The starting design is a 115-residue nanobody that sits against a DUF4430 domain-containing protein from Erysipelotrichaceae, using all three CDR loops and part of its framework.

Target sequence: MNNEKEMDCRGRDFGRNSGLCAGLQRVKTETVAGAKTINVTVVNEIDGTELFSGAIKTDAETLGGMLEGAPELKAKMETSTYGRLLTALLDVEQGDMATGPWWLYESENNEACKTAGFCPAVDETPIQDQDQFTFKYTDSY

Starting nanobody: EVQLVESGGGLVQTGDSLRLSCAASGSAFSKNLAAWFRQAPGKQRELVARVSSDGDTLYADFAKVRFTISRDTAKQTVYLQMSSLRPEDTAVYYCAVIILHIPYWGQGTQVTVSS

The two are predicted to dock like this:
């Protein structure tokens, strides 16, 4: 039983063309690859711009896994003795380690972030469905 | 390597005040979040308070009224002023600095509050 759609649209037409839409009946038919939805906002605080705002579907268990599996964020991470460090998002590279700017992140609802009073490293931050994260490119923290 | 040295712990009576200090090597507290955690016997380490480099603070519920975290950047020192101490505040208190999401811990200082 396709709750998605057929409609809709006829879509096709063009199929192929049409598409639409509608779709939420099948909700995210675009690949429900993940059981979790993580709400992500990416902000450049140096110039005040919002670079991304959207939901990421993922099966990852950690923030690092979510970043790795989300090509729309264009994340880069480097391995260190403390695990992986986030060094770029959306083609914006972290600056000098000592003076920044840096990629930092926070969450008001992630349990690890709330319990610790700060978000741990990306591979030490477990994620759960409906977690919200804001990533900030900043020269102060 | 970051080094943190806590001091000021000790044995006090219920109702007493105590001020903990945490001195950091270098300039670790100039740009980084600093925090106090505590761990009572048999319990998990829990946040007491944290302060950002811009001075923004966050307190655990048990600490909001009785404890104050502060920072002296010139001395590279973070303080925890504890007032109206109770026996349940007995714990090892740990200073931390958070650098790019990595916590670096001091060795801890024991606070014991007797009845």
């Amino acid at each position: 039983m396709n709750n998605e759609k057929e409609m809709d649209c006829r879509g096709r037409d063009f199929g192929r063309n049409s598409g639409l839409c509608a779709g939420l009946q099948r909700v995210k038919t675009e690949t429900v690859a993940g059981a979790k939805t993580i709400n992500v906002t990416v902000v450049n605080e140096i110039d005040g711009t919002e670079l991304f705002s959207g939901a990421i579907k993922t099966d990852a268990e950690t923030l690092g896994g979510m970043l790795e599996g989300a090509p729309e964020l264009k994340a880069k991470m480097e391995t260190s003795t403390y695990g992986r460090l986030l060094t770029a998002l959306l083609d914006v590279e972290q600056g000098d380690m000592a003076t920044g700017p840096w990629w930092l992140y926070e969450s008001e609802n992630n349990e690890a972030c709330k319990t610790a009073g700060f978000c741990p490293a990306v591979d030490e931050t477990p994620i759960q469905d409906q977690d919200q994260f804001t990533f900030k490119y900043t020269d102060s923290y | 390597e970051v080094q943190l040295v806590e001091s000021g712990g000790g044995l006090v009576q219920t109702g007493d005040s105590l001020r903990l200090s945490c001195a950091a090597s270098g300039s670790a507290f100039s740009k980084n979040l600093a925090a106090w955690f505590r761990q009572a016997p048999g319990k998990q380490r829990e946040l007491v308070a944290r302060v950002s480099s811009d001075g923004d603070t966050l307190y655990a519920d048990f600490a909001k009224v009785r404890f104050t975290i502060s920072r002296d950047t010139a001395k590279q020192t973070v303080y925890l002023q504890m007032s109206s101490l109770r026996p349940e505040d007995t714990a090892v208190y740990y200073c931390a600095v958070i650098i790019l999401h990595i916590p670096y811990w001091g060795q801890g200082t024991q606070v014991t509050v007797s009845s």

Residues are numbered sequentially along each chain, not by an antibody scheme. All structures and binding outcomes here are computed predictions, not measurements.

In the binder's CDR3, Ile98 and Pro103 rest on target Phe118, Ile102 and Tyr104 on target Tyr82, and Leu100 on target Met97, Trp102 and Tyr141. Binder His101 hydrogen-bonds to the target backbone at Tyr105, Cys119 and Ala121. From the other loops, Asn32 and Ser53 hydrogen-bond to target Tyr141, and Arg50 to target Gly117. Framework Phe37 and Leu47 lie against target Ala116. This design is our first baseline, and a variant replaces it only by doing better. Every change is in the binder.

Problem: How does Arg50→Met + Ile99→Leu alter the way the binder recognises the target?

Solution: Predicted recognition worsens sharply. Met50 lies against target Gly117 and Phe118 but cannot make arginine's hydrogen bond to the Gly117 backbone. Leu99, like isoleucine, only grazes target Tyr141. Binder Ile102 gains contact with target Leu85, while binder Phe37 leaves target Ala116. The missing hydrogen bond is a plausible cause, though this variant cannot separate the two changes.

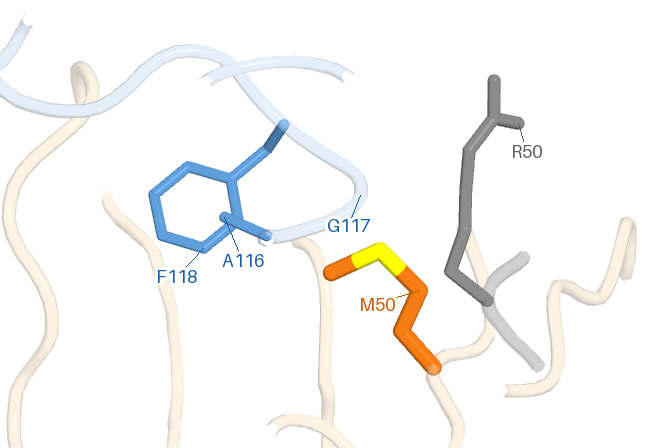
Arg50→Met, with the old side chain in gray, the new one in orange, and target Ala116, Gly117 and Phe118 in blue. The close-ups each come from a single predicted structure, whose polar contacts are dashed; the text goes by what most predictions agree on, which may be fewer bonds.

Problem: If we swap in Leu58→Gly, does the binder hold onto the target any differently?

Solution: Yes, its predicted hold weakens. Leu58 in CDR2 only brushes target Gly117, and glycine makes no lasting contact. Binder Leu100 also loses its packing against target Tyr141. Glycine's flexibility may loosen this part of the nanobody, so we keep leucine.

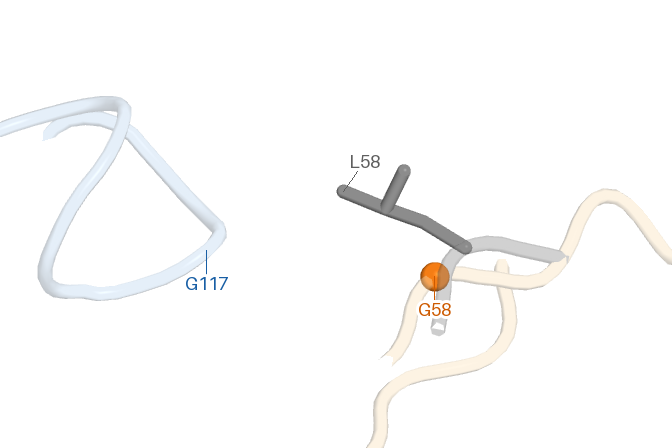
Leu58→Gly beside target Gly117.

Problem: Does Lys31→Met + Tyr104→Trp compromise recognition of the target?

Solution: No, predicted recognition is about the same. Met31 in CDR1 gives up lysine's faint contacts with target Ala98, Thr99, Trp102 and Tyr141. Trp104 rests on target Tyr82 as tyrosine does, suggesting that either ring can serve. The baseline stays.

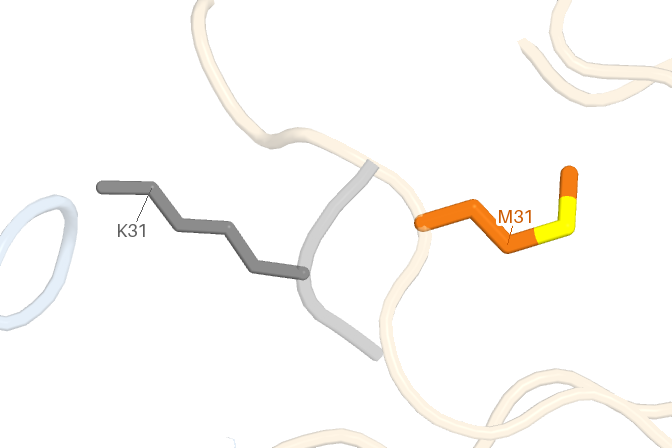
Lys31→Met, with the old binder laid onto the new pose and no target residue near enough to draw.

Problem: Should Leu58→Ile + Ile102→Leu go into the affinity-maturation round?

Solution: It is optional, as predicted binding seems unaffected. Ile58 skims target Lys114, Thr115 and Gly117, while Leu102 keeps target Tyr82 and adds Gly83 and Leu85. Elsewhere, binder Leu33, Leu100 and Trp105 gain packing, and binder Phe37, His101 and Pro103 lose some. The gains and losses may cancel, and neither change is carried forward.

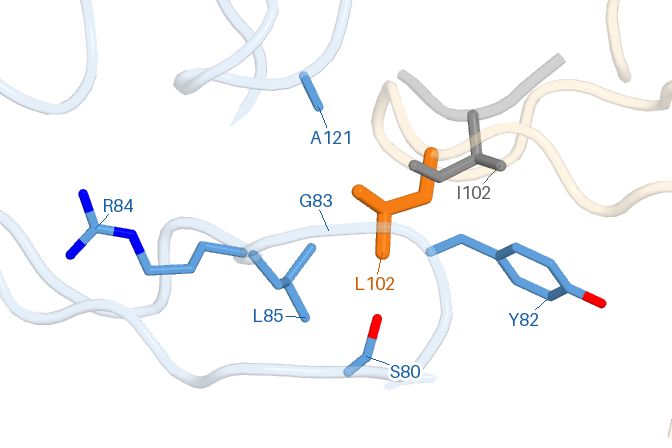
Ile102→Leu among target residues including Tyr82, Gly83 and Leu85.

Problem: Could you help me understand the effect of His101→Ile on recognition?

Solution: Predicted recognition suffers badly. In the baseline, His101 fits against target Leu104, Tyr105, Cys119 and Pro120, and its ring hydrogen-bonds to the backbone of Tyr105 and Cys119. With isoleucine, the binder cannot be placed reliably, so there are no new contacts to interpret. A hydrocarbon side chain cannot make those bonds, which probably contributes.

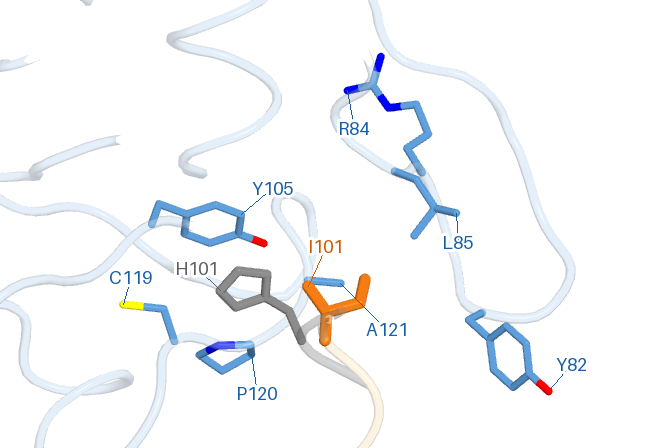
His101→Ile near target Tyr105, Cys119, Pro120 and Ala121.

Problem: How does Lys31→Ser alter recognition of the target?

Solution: Predicted recognition is essentially unchanged. Of lysine's light contacts, serine retains only the one with target Tyr141. As with methionine, little seems to depend on this side chain in the present baseline, and Lys31 stays.

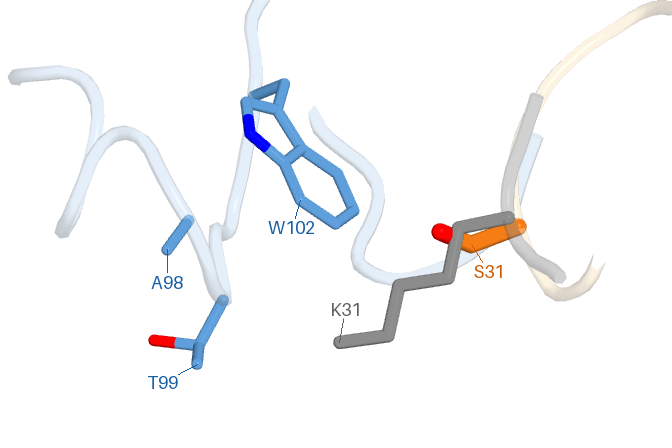
Lys31→Ser with target Ala98, Thr99 and Trp102.

Problem: If we swap in Asn32→Trp, does the binder hold on any differently?

Solution: Yes, it is predicted to hold on better. This CDR1 position gives up its hydrogen bond to target Tyr141 but now packs against both Tyr141 and target Trp102. Binder Leu100 stops packing against target Tyr141. The broad indole ring probably suits these aromatic neighbours better than a small amide does. This variant becomes the baseline.

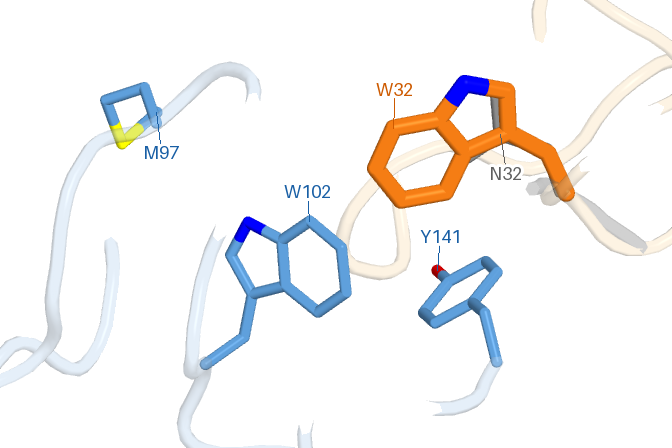
Asn32→Trp beside target Met97, Trp102 and Tyr141.

Problem: Does Trp32→Phe + Ala34→Leu compromise recognition?

Solution: No, recognition is predicted to stay much the same. Phe32 keeps the packing against target Trp102 and Tyr141, consistent with an aromatic ring being what matters here. Neither alanine nor leucine at binder position 34 makes a lasting target contact, and binder His101 picks up target Leu104. We continue with Trp32 and Ala34.

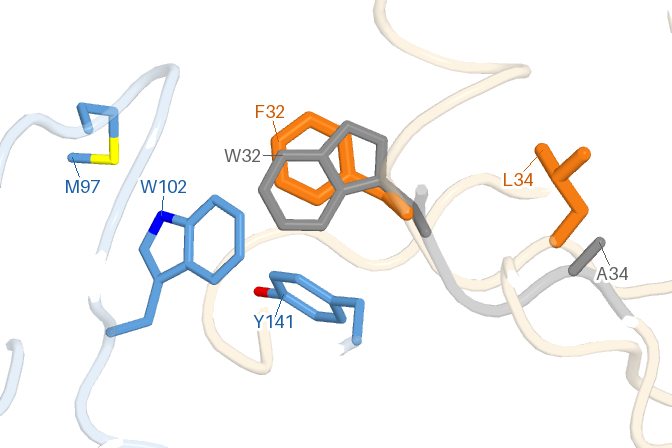
Trp32→Phe + Ala34→Leu with target Met97, Trp102 and Tyr141.

Problem: Should Leu100→Pro + His101→Phe go into the affinity-maturation round?

Solution: No, it is predicted to undermine binding severely, and no dependable pose emerges. In the baseline, Leu100 packs against target Met97 and Trp102 and bonds through its backbone to target Tyr141. Proline restricts the backbone and lacks an amide hydrogen, while phenylalanine lacks the ring nitrogens that link His101 to target Tyr105 and Cys119. Either change, or both, could be responsible.

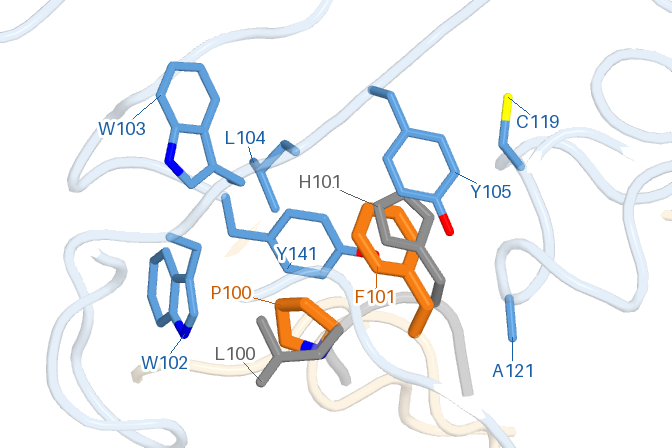
Leu100→Pro + His101→Phe near target Trp102, Tyr105, Cys119 and Tyr141.

Problem: What effect, I wonder, does His101→Arg have on recognition?

Solution: Predicted recognition suffers greatly, and again the binder's placement is uncertain. Arginine can donate hydrogen bonds, but it is long and charged. Taken with the other replacements, this suggests that the target backbone at Tyr105 and Cys119 calls for histidine's compact shape as well as its polarity.

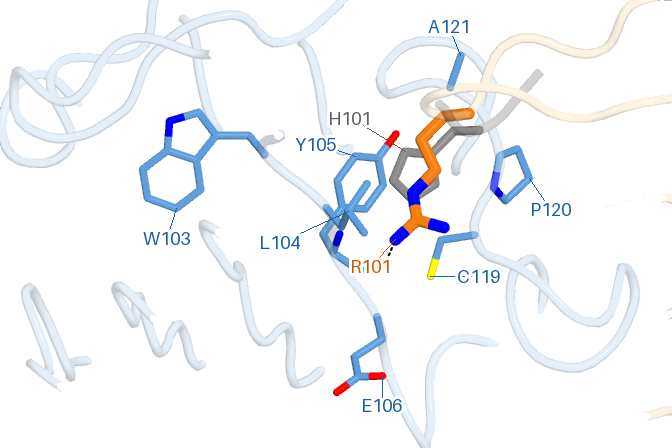
His101→Arg among target residues including Leu104, Tyr105, Glu106 and Cys119.

Problem: How does Arg50→Leu alter the way the binder recognises the target?

Solution: Predicted recognition worsens. Leucine rests against target Gly117 without arginine's hydrogen bond to its backbone. Binder Ser53 gains a bond to the backbone of target Tyr141, but apparently this does not compensate. The backbone at target Gly117 seems to prefer a polar partner, so Arg50 stays.

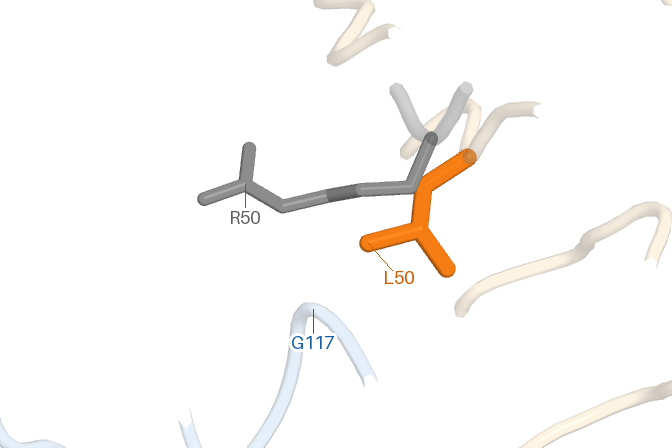
Arg50→Leu beside target Gly117.

Problem: With Ile99→Asp swapped in, does the binder hold onto the target any differently?

Solution: Yes, its predicted hold is far weaker. Both side chains merely graze target Tyr141, so the direct contacts explain little. Elsewhere, binder Trp32 loses its packing against target Trp102 and Tyr141, although binder Ser53 and Leu100 gain contacts with that tyrosine. A charge at this hydrophobic CDR3 position may disturb how the loops sit together.

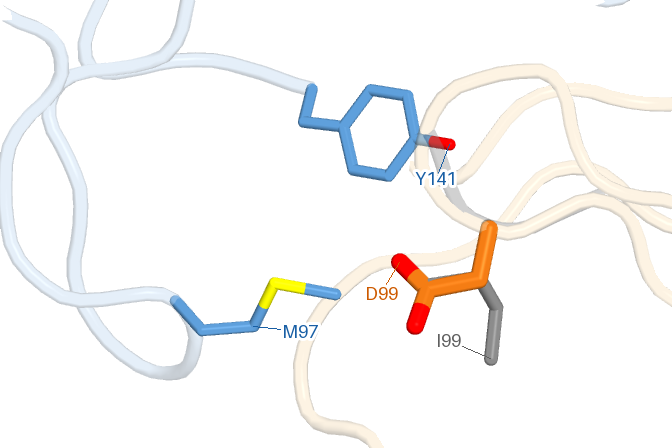
Ile99→Asp with target Met97 and Tyr141.

Problem: Does Arg50→Met on its own compromise recognition?

Solution: Yes, predicted recognition is heavily compromised. Methionine again trades the hydrogen bond for packing against target Gly117 and Phe118. Binder Lys31 and Trp32 both lose target Trp102, while binder His101 gains target Leu104. The change is therefore harmful even without Ile99→Leu. The lost bond is common to every replacement of Arg50, though it cannot explain why methionine fares worse than leucine.

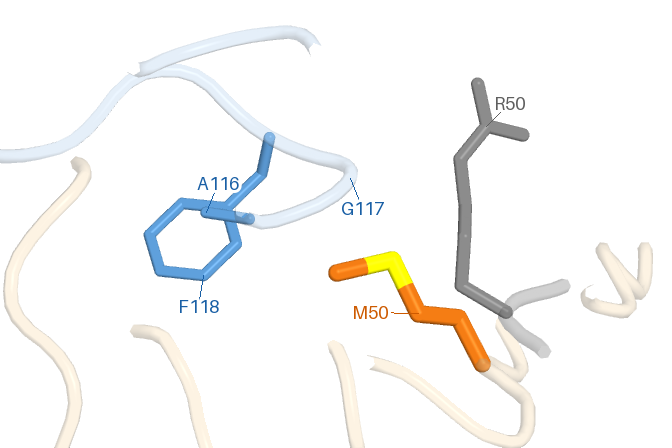
Arg50→Met beside target Ala116, Gly117 and Phe118.

Problem: Should Leu100→Ala + Tyr104→Phe go into the affinity-maturation round?

Solution: Yes, it seems to boost predicted binding. Ala100 only brushes target Met97, Trp102, Leu104 and Tyr141, giving up Leu100's closer packing and backbone hydrogen bond, while Phe104 stays on target Tyr82. Binder Lys31 now packs against target Thr99 and bonds to the target backbone at Thr99 and Tyr141. Meanwhile, binder Trp32 loses target Tyr141, and binder His101 loses target Pro120 and Ala121. The smaller alanine may let CDR1 settle differently, but neither change can be credited alone. Both join Trp32 in the baseline.

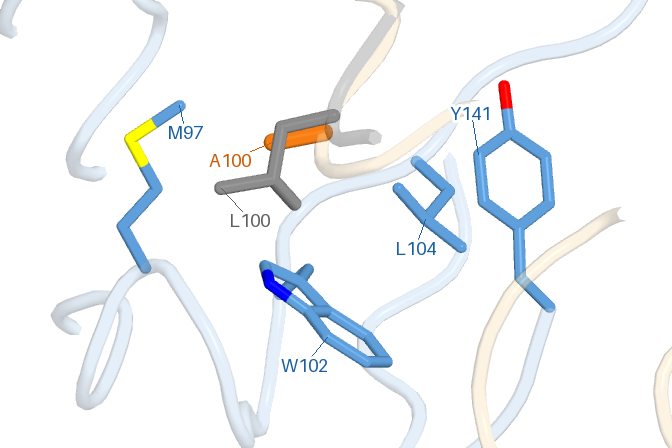
Leu100→Ala with target Met97, Trp102, Leu104 and Tyr141.

Problem: Can you help me work out how Ser52→Lys affects recognition?

Solution: Predicted recognition improves. Ser52 in CDR2 scarcely reaches target Tyr141, whereas lysine packs against it and forms a salt bridge with target Glu106. A long hydrocarbon stem with a positive tip appears well suited to a ring with an acid nearby. Binder Ala100 also settles against target Trp102, while binder Leu33 leaves target Phe118. Lys52 enters the baseline.

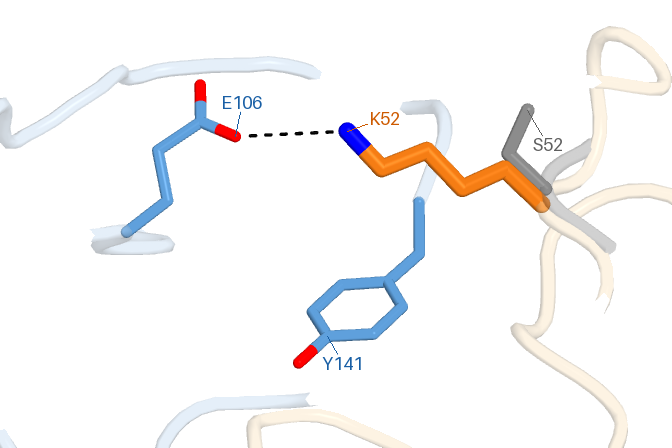
Ser52→Lys with target Glu106 and Tyr141.

Problem: How does Ile99→Phe alter recognition of the target?

Solution: Predicted recognition worsens. In this baseline Ile99 rests on target Met97, and phenylalanine adds target Trp102. However, binder Ala28 and Lys31 lose their contacts with target Thr99, and Lys31 bonds to the backbone of target Asp139 instead. As with aspartate, the cost may come from disturbing CDR1, so we keep isoleucine.

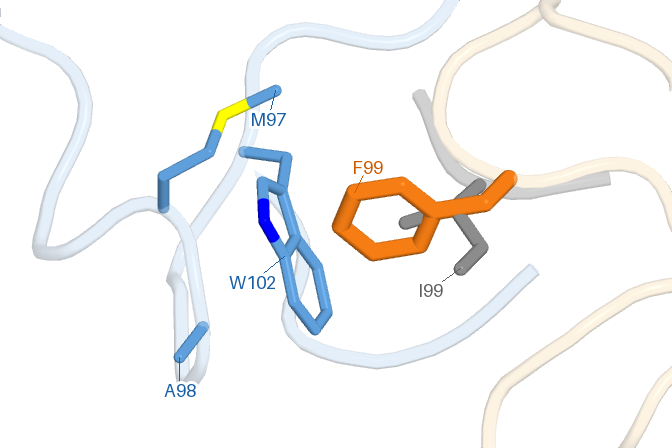
Ile99→Phe beside target Met97, Ala98 and Trp102.

The best design carries Asn32→Trp + Ser52→Lys + Leu100→Ala + Tyr104→Phe. It is predicted to bind far better than the starting design, and its interface is modelled with confidence.

Final nanobody: EVQLVESGGGLVQTGDSLRLSCAASGSAFSKWLAAWFRQAPGKQRELVARVKSDGDTLYADFAKVRFTISRDTAKQTVYLQMSSLRPEDTAVYYCAVIIAHIPFWGQGTQVTVSS

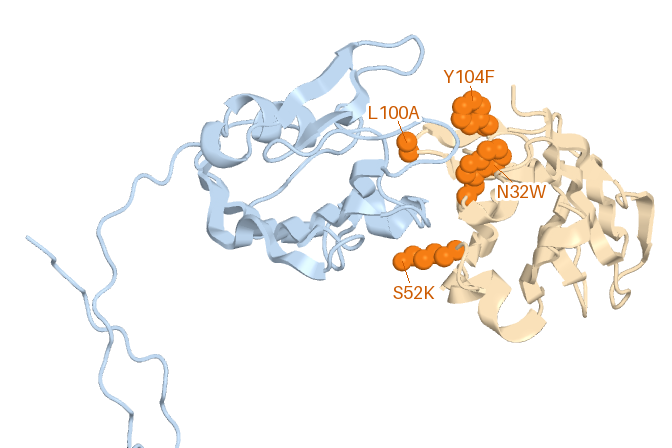
The whole final complex, with the target in pale blue, the binder in pale orange and the side chains that differ from the start as orange spheres.

Against this target, the predictions favor keeping the binder's polar links to the target backbone: His101 for target Tyr105 and Cys119, and Arg50 for target Gly117. They also favor an aromatic ring at binder position 32, facing target Trp102, and lysine at 52, reaching target Glu106 and Tyr141. Alanine at 100 and phenylalanine at 104 are favored as a pair. Around these, binder Phe37, Ile98 and Pro103 cover target Phe118, and binder Ile102 and Phe104 cover target Tyr82.

The predictions argue against replacing binder His101, putting a hydrophobic residue at 50, using glycine at 58, or exchanging Ile99 for an acid or a large ring. Added packing is favored only in context, so check what each change costs in hydrogen bonds and in the neighbouring loops.